Substitutions in an antibody Fv against DDX59

The target is the human probable ATP-dependent RNA helicase DDX59.

Target sequence: NVRQIILWVEDPAKKKKLFEILNDKKLFKPPVLVFVDCKLGADLLSEAVQKITGLKSISIHSEKSQIERKNILKGLLEGDYEVVVSTGVLGRGLDLISVRLVVNFDMPSSMDEYVHQIGRVGRLGQNGTAITFINNNSKRLFWDIAKRVKPTGSILPPQLLNSP

Starting Fv, with VH and VL each numbered sequentially: VH: QVQLQESGPGLVKPSQTLSLTCTVSGYTFTDYWIHWVRQAPGQGLEWMGIINPSGGYTSYAQKFKDRLTISKDTSKNQVVLTMTNMDPVDTATYYCARLDFDFSGYYFDYWGHGTLVTVSS VL: DIVMTQTPLSLPVTPGEPASISCRASQSVSRYLAWYQQKPGQAPRLLIYDASNRATGIPPRFSGSGYGTDFTLTINNIESEDAAYYFCQQRSDYPLTFGEGTKVEIK

This is the structural model for those sequences.
């Protein structure tokens, strides 16, 4: 059971919004997975999270070695990291991770990927929340997003609903 | 004012090791990532690698992975490029540059002036 | 490695007229595309970041557009000081590759 929240966030405002979410005691339930669409962005954002919030944060993506990725996932399971920032093309190890909060900092390029990413939340009967930042860069997916999210009862941004 | 300055030898013999230093000022050294880019005479730009001065994390272009090391000396506000087994094809102007992805969304891009390294006998 | 292909490689221009430079990525780089200007004997100068945002101090005659694989730098009302090399760089995936460059020169 996954609560899907769609927020309209322009690219320059995404970092601030993320920090607001991480500081919100009702939403923040570590560990948190944050999905981004570039490797350098994952590295920079995880550093910014740690510097600004003090939360233990690390990035994971395919430029990191298999050994590094295993150690990061082990650390996540053992509570060494409160926030993990990941690109969408992680290995099979992340499929076994279940969390209470996922943030799609960048909207994935396909609805299949969106479903896979929010699937990290609420596995094995856990309740959880998936928050997704959207703007005009993902306009071609607006209909598909509305089709999936509207039946859940979540309020969609008017900018998405009013898009031609 | 933000400044980056490359320094090192202008001439290196084939097979020798190059060491270049990027000295920065005007900002907190550990707050921004530094990359190295080179440009052969009359050619385009070639990204070599990047370092996070805060923790020392590096990533290198595959072409250079076997002979390139980028390191830091925080006490001197310096990033050091070390490249082994130099070859005449490595003749280029070498730049260090600050990658500006700050929290507020402002982007500033500062490059050093470059230093020409000639590799010849 | 993501290959960045610029067209044209040489662009003669007349002051006062617009000019456009194209940059194509071999795979999607999302919005993570920067444009630089480089004058002879100088280091590159950042013009545009994240596809469409002008860097501080860059005149409004420079604009960028695009997303994914196809990007354009547009210079409106070309001035004589705009004669330079222009190149794109993707920041999506390591290594952070550059385009070949476009030489803009006054006719």
């Amino acid at each position: 059971n996954v609560r899907q929240i769609i927020l309209w966030v322009e690219d320059p405002a995404k970092k601030k919004k993320l920090f607001e979410i991480l500081n919100d005691k009702k939403l923040f339930k570590p560990p948190v997975l944050v999905f981004v669409d570039c490797k350098l962005g994952a590295d920079l954002l995880s550093e910014a999270v740690q510097k600004i919030t003090g939360l233990k944060s690390i990035s994971i993506h395919s430029e990191k070695s298999q050994i590094e990725r295993k150690n990061i996932l082990k650390g996540l399971l053992e509570g060494d990291y409160e926030v993990v920032v990941s690109t969408g093309v992680l290995g099979r190890g992340l499929d076994l991770i279940s969390v209470r909060l996922v943030v799609n900092f960048d909207m994935p390029s396909s609805m299949d990927e969106y479903v896979h990413q929010i699937g990290r939340v609420g596995r094995l009967g856990q309740n959880g929340t998936a928050i997704t930042f959207i703007n005009n860069n993902s306009k071609r997916l607006f209909w598909d997003i509305a089709k999936r999210v509207k039946p859940t009862g979540s309020i969609l941004p008017p900018q998405l609903l009013n898009s031609p | 004012q933000v400044q980056l300055q490359e320094s090192g030898p202008g001439l290196v013999k084939p097979s020798q090791t190059l060491s270049l230093t990027c000295t920065v000022s005007g900002y907190t050294f550990t707050d921004y990532w530094i990359h190295w880019v080179r440009q052969a005479p009359g050619q385009g730009l070639e990204w070599m690698g990047i370092i996070n001065p805060s923790g020392g994390y590096t990533s290198y272009a595959q072409k250079f992975k076997d002979r390139l090391t980028i390191s830091k000396d925080t006490s001197k506000n310096q990033v050091v490029l070390t490249m082994t087994n130099m070859d005449p094809v490595d003749t280029a102007t070498y730049y260090c540059a600050r990658l500006d992805f700050d929290f507020s969304g402002y982007y500033f891009d500062y490059w050093g002036h470059g230093t020409l390294v000639t590799v010849s006998s | 490695d993501i290959v960045m292909t610029q067209t044209p490689l040489s662009l003669p221009v007349t002051p006062g007229e617009p000019a456009s430079i194209s940059c194509r990525a071999s795979q999607s780089v999302s919005r993570y595309l920067a444009w630089y200007q480089q004058k002879p004997g100088q280091a590159p100068r950042l013009l545009i970041y994240d596809a469409s945002n002008r860097a501080t101090g860059i005149p409004p005659r420079f604009s960028g557009s695009g997303y994914g694989t196809d990007f354009t730098l547009t210079i409106n009302n070309i001035e004589s000081e705009d004669a330079a090399y222009y190149f794109c760089q993707q920041r999506s995936d390591y290594p952070l590759t550059f385009g070949e460059g476009t030489k803009v020169e006054i006719k």

All structures and binding outcomes here are computational predictions, and none has been measured.

Problem: VH D100, in CDR-H3, has no stable contact with the target. What does D100H do?

Solution: The variant is predicted to bind more tightly and becomes the parent. Histidine makes no stable contact either, so the contacts do not explain the gain.

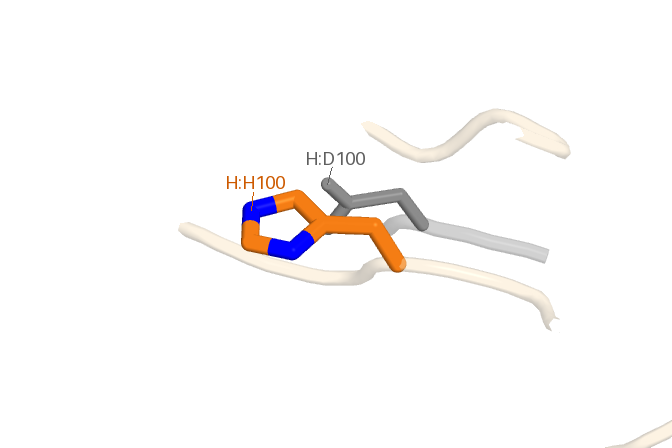
VH D100H has no target residue near enough to draw; close-ups show old side chains in gray, new ones in orange and target residues in blue. Throughout, dashed lines are the polar contacts of just the one model drawn; the text follows the consensus of the predictions, so the two can differ.

Problem: VH G105, in CDR-H3, grazes target K15. How does G105D fare?

Solution: It is predicted to bind more weakly and is dropped. The aspartate forms no salt bridge with K15, and neighboring contacts shift, suggesting that the loop prefers a small, flexible glycine.

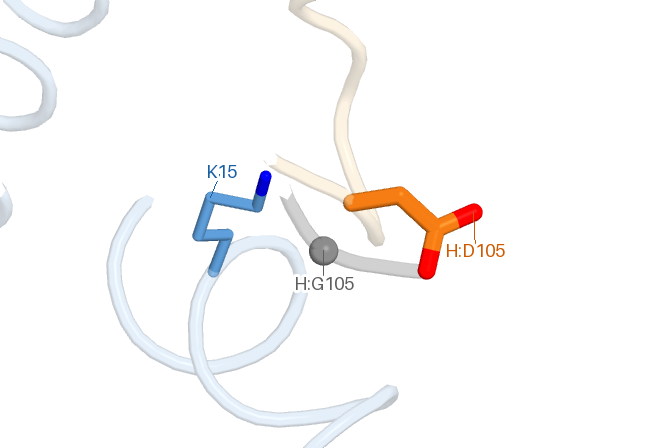
VH G105D is shown with target K15.

Problem: VH Y106, in CDR-H3, rests against target L40, G41 and L44. What follows from Y106Q?

Solution: Predicted binding is about the same, and the parent stays. Glutamine keeps only L44, but new hydrogen bonds elsewhere, including one from the VH G105 backbone to target K15, may compensate.

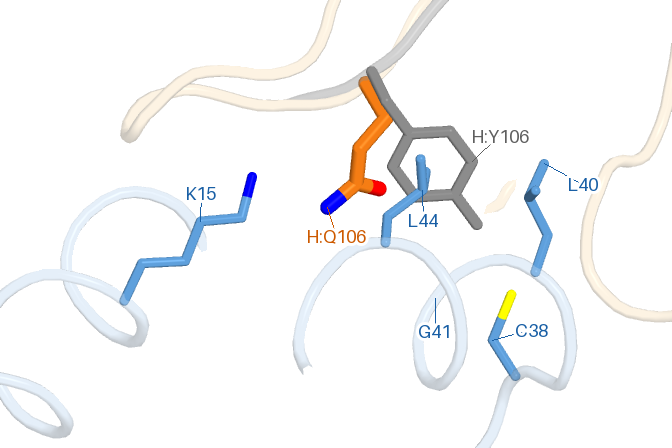
VH Y106Q is shown with target K15, L40, G41 and L44.

Problem: VH W33, in CDR-H1, lies against target L40, D43 and L44 and hydrogen-bonds to E47. What does W33D do?

Solution: The variant is predicted to bind far more weakly and is discarded. Its placement on the target is too uncertain to assign contacts. Aspartate probably sacrifices the ring's packing while bringing negative charge toward target D43 and E47.

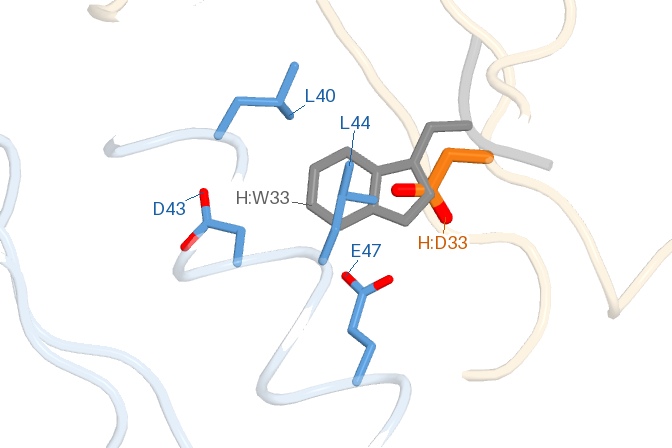
VH W33D is shown with target L40, D43, L44 and E47.

Problem: VL R91, in CDR-L3, only brushes target C38 and L40. What is the effect of R91S?

Solution: Tighter binding is predicted, and the substitution joins the parent. Serine brushes the same residues, leaving the cause unclear.

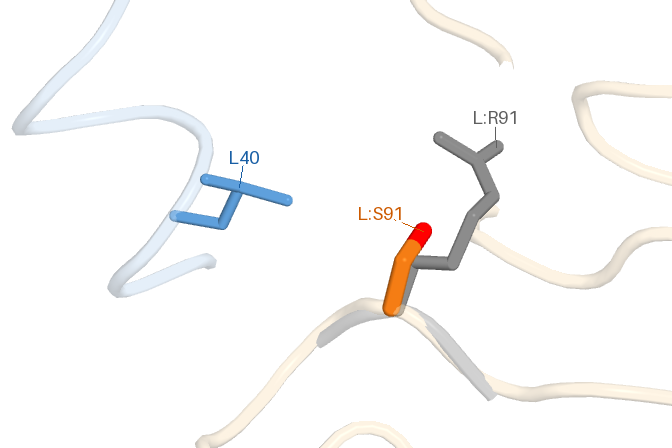
VL R91S is shown with target L40.

Problem: VH T30, in CDR-H1, grazes target K51, while VL D93, in CDR-L3, leans on target K39. How do VH T30W and VL D93Y fare together?

Solution: The pair is predicted to bind far more weakly, so the parent stays. Neither ring gains a partner, and VL Y32 loses its hydrogen bond to target D37. The added bulk may disturb the fit, though neither substitution can be blamed alone.

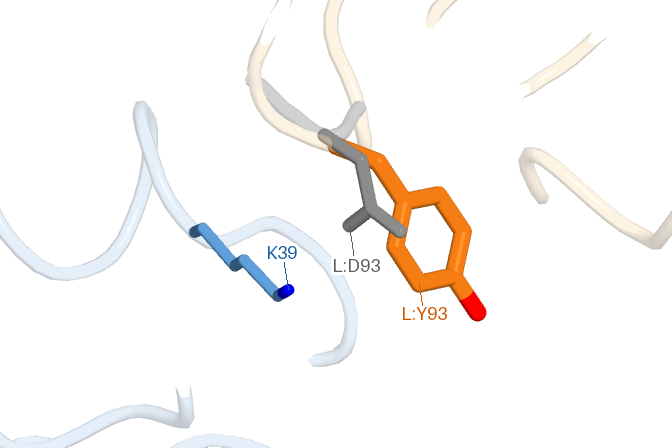
VL D93Y is shown with target K39.

Problem: VH Y57, in CDR-H2, skims target D43, H61 and E63. In CDR-H3, VH F101 contacts target K15, L44 and A48, and VH Y106 contacts L40, G41 and L44. What comes of combining Y57H, F101W and Y106E?

Solution: Predicted binding hardly changes, and the parent is retained. VH W101 adds target I52, while VH E106 keeps L44 and forms a salt bridge with K15. VH H57 has no lasting contact. Gains and losses may cancel.

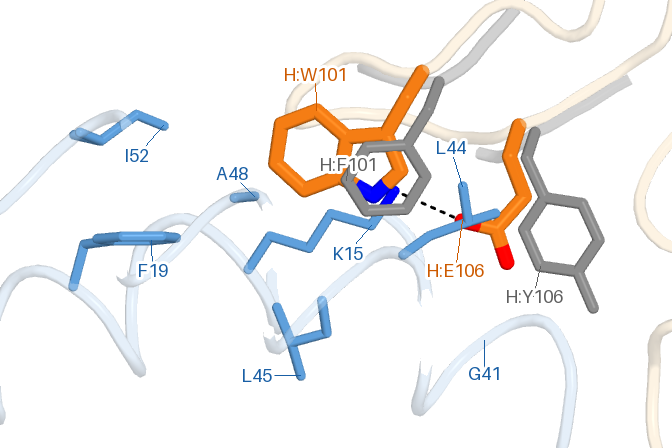
VH F101W and Y106E are shown with target K15, L44, A48 and I52.

Problem: VH F101 touches target K15, L44 and A48, whereas VL N53, in CDR-L2, has no stable partner. What do VH F101W and VL N53K do?

Solution: This variant is predicted to bind more weakly and is set aside. Tryptophan now meets only L44 and A48, and the lysine finds no partner. VH D102 and F103 also lose contacts with target K15, so a looser hold on that residue may be responsible.

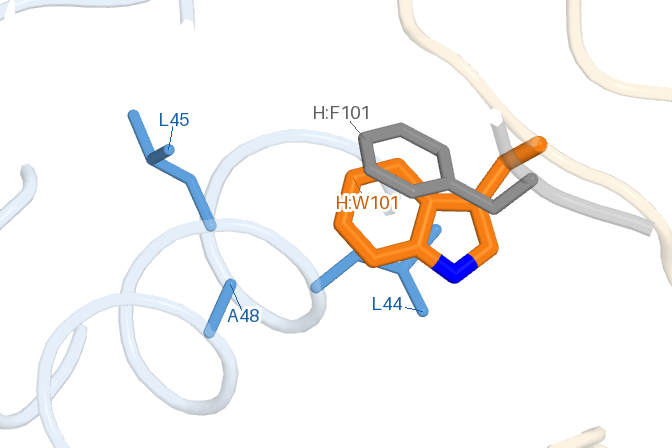
VH F101W is shown with target L44, L45 and A48, with the old binder overlaid on the new pose.

Problem: VH H100 lacks stable contacts, VH Y106 covers target L40, G41 and L44, and VL S91 brushes C38 and L40. What happens with VH Y106F plus the reversions VH H100D and VL S91R?

Solution: Weaker binding is predicted, and the parent stands. Phenylalanine keeps G41 and L44 but loses L40, while contacts at the reverted positions are unchanged. Undoing earlier gains may contribute, but this step does not separate the effects.

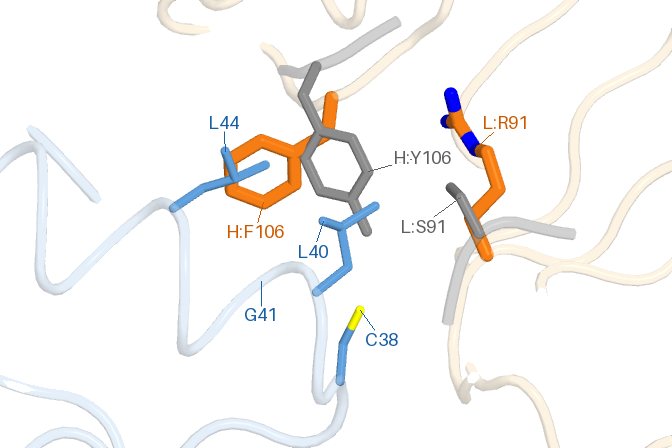
VH Y106F and VL S91R are shown with target C38, L40, G41 and L44.

Problem: VH F101 contacts target K15, L44 and A48, and VH Y106 contacts L40, G41 and L44. VL S30, in CDR-L1, hydrogen-bonds to target D37, and VL S91 grazes C38 and L40. How do VH F101W and Y106E fare with VL S30K and S91R?

Solution: The combination is predicted to bind more tightly and becomes the parent. VH W101 reaches target I52, VH E106 forms a salt bridge with K15, and the VH G105 backbone hydrogen-bonds to K15. VL K30 rests against target D37 without the hydrogen bond, and VL R91 remains marginal. Broader nonpolar contact and charge pairing plausibly help, but both VH substitutions appeared earlier without a net gain, so no single change earns the credit.

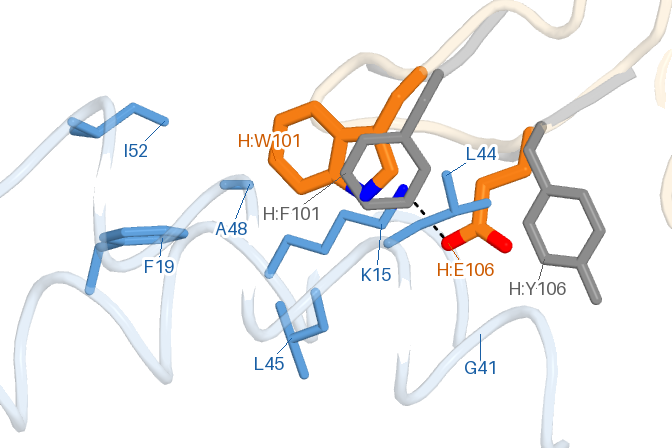
VH F101W and Y106E are shown with target K15, L44, A48 and I52.

Problem: The VH G105 backbone and the VH E106 side chain both hold target K15, E106 also touches L44, and VL K30 lies against target D37. What results from VH G105D, VH E106Y and VL K30S?

Solution: The variant is predicted to bind far more weakly and is dropped. VL S30 regains its hydrogen bond to D37, but VH D105 only grazes K15, and VH Y106 meets K15 and L44 without a salt bridge. Losing those polar links to K15 is a likely cause, and G105D was already unfavorable alone.

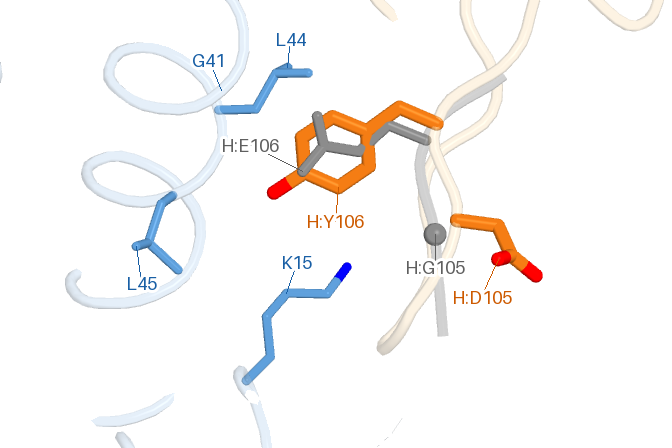
VH E106Y and G105D are shown with target K15, G41, L44 and L45.

Problem: VH Y57 skims target D43, H61 and E63, and VL N53 has no stable contact. What do VH Y57H and VL N53K do together?

Solution: The pair is predicted to bind about as tightly as the parent, which stays. Histidine has no steady partner and lysine just reaches target P12, suggesting that both positions are peripheral.

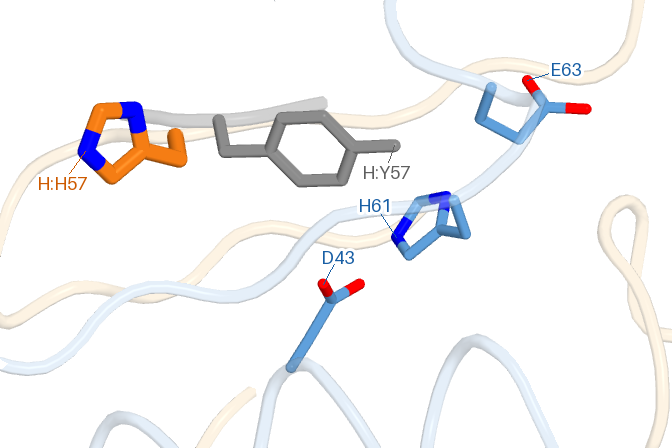
VH Y57H is shown with target D43, H61 and E63.

Problem: VH Y57 has those same light contacts, while VH E106 pairs with target K15 and touches L44. How does Y57H fare with E106F?

Solution: This design is predicted to bind more weakly and is not kept. Phenylalanine lies against target C38, L40 and L44, and histidine grazes target E68. The lost K15 salt bridge is the likelier cause, since Y57H has appeared in neutral combinations, although other contacts shift too.

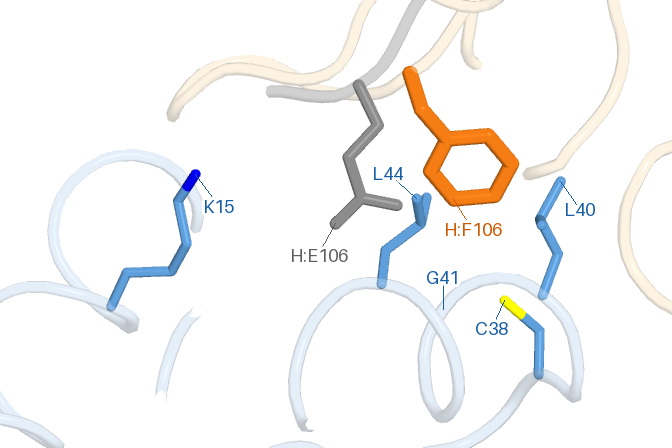
VH E106F is shown with target K15, C38, L40 and L44.

Problem: VH W33 covers target L40, D43 and L44 and hydrogen-bonds to E47. VH S54, in CDR-H2, brushes E47, and VH F103, in CDR-H3, sits against target K15, K16 and F19. What follows from W33K, S54D and F103Y?

Solution: Predicted binding is essentially unchanged, and the parent remains. VH K33 keeps L44 and forms a salt bridge with E47, VH D54 has no stable contact, and VH Y103 keeps the old ring's partners. Charge pairing may offset the lost tryptophan packing, which aspartate at VH 33 could not do beside these acids.

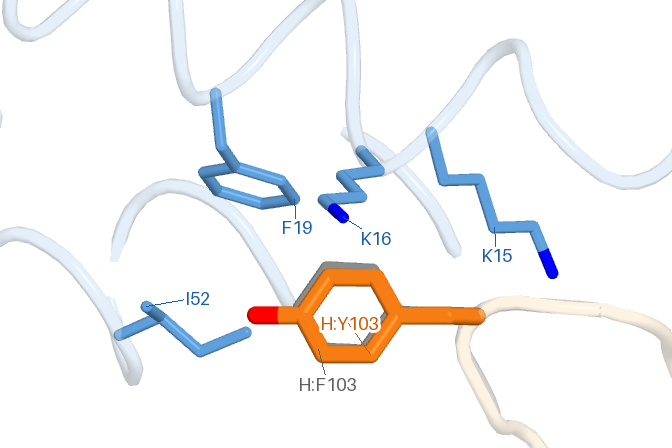
VH F103Y is shown with target K15, K16, F19 and I52.

The best design overall carries VH D100H, F101W and Y106E with VL S30K. It is predicted to bind far more tightly than the starting Fv, with a confidently modelled interface.

Final sequence: VH: QVQLQESGPGLVKPSQTLSLTCTVSGYTFTDYWIHWVRQAPGQGLEWMGIINPSGGYTSYAQKFKDRLTISKDTSKNQVVLTMTNMDPVDTATYYCARLHWDFSGEYFDYWGHGTLVTVSS VL: DIVMTQTPLSLPVTPGEPASISCRASQSVKRYLAWYQQKPGQAPRLLIYDASNRATGIPPRFSGSGYGTDFTLTINNIESEDAAYYFCQQRSDYPLTFGEGTKVEIK

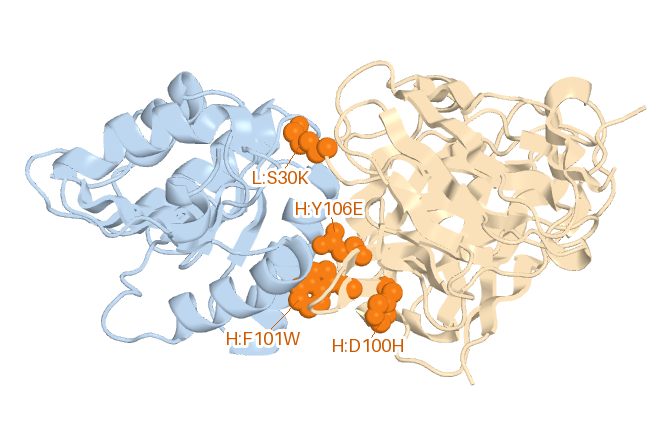
The final complex is shown with the target in pale blue, the binder in pale orange and side chains that differ from the start as orange spheres.

The predictions favor a CDR-H3 that surrounds target K15, with glutamate at VH 106 and backbone hydrogen bonds from VH D102 and G105. Aromatic residues cover the nearby nonpolar surface: VH W101 on target L44, A48 and I52, and phenylalanine or possibly tyrosine at VH 103 on F19. The support for VH W101, VH E106 and VL K30 comes as a combination, whereas histidine at VH 100 is favored over aspartate on its own.

Beside target D43 and E47, VH 33 suits tryptophan and appears to tolerate lysine. VL supplies a largely polar surface, with R31 pairing with target D11 and D106, Y32 hydrogen-bonding to D37 and D106, D93 pairing with K39, and Y94 hydrogen-bonding to D43. The predictions argue against aspartate at VH 33 or 105, bulky rings at VH 30 and VL 93 together, and combinations that loosen the hold on target K15.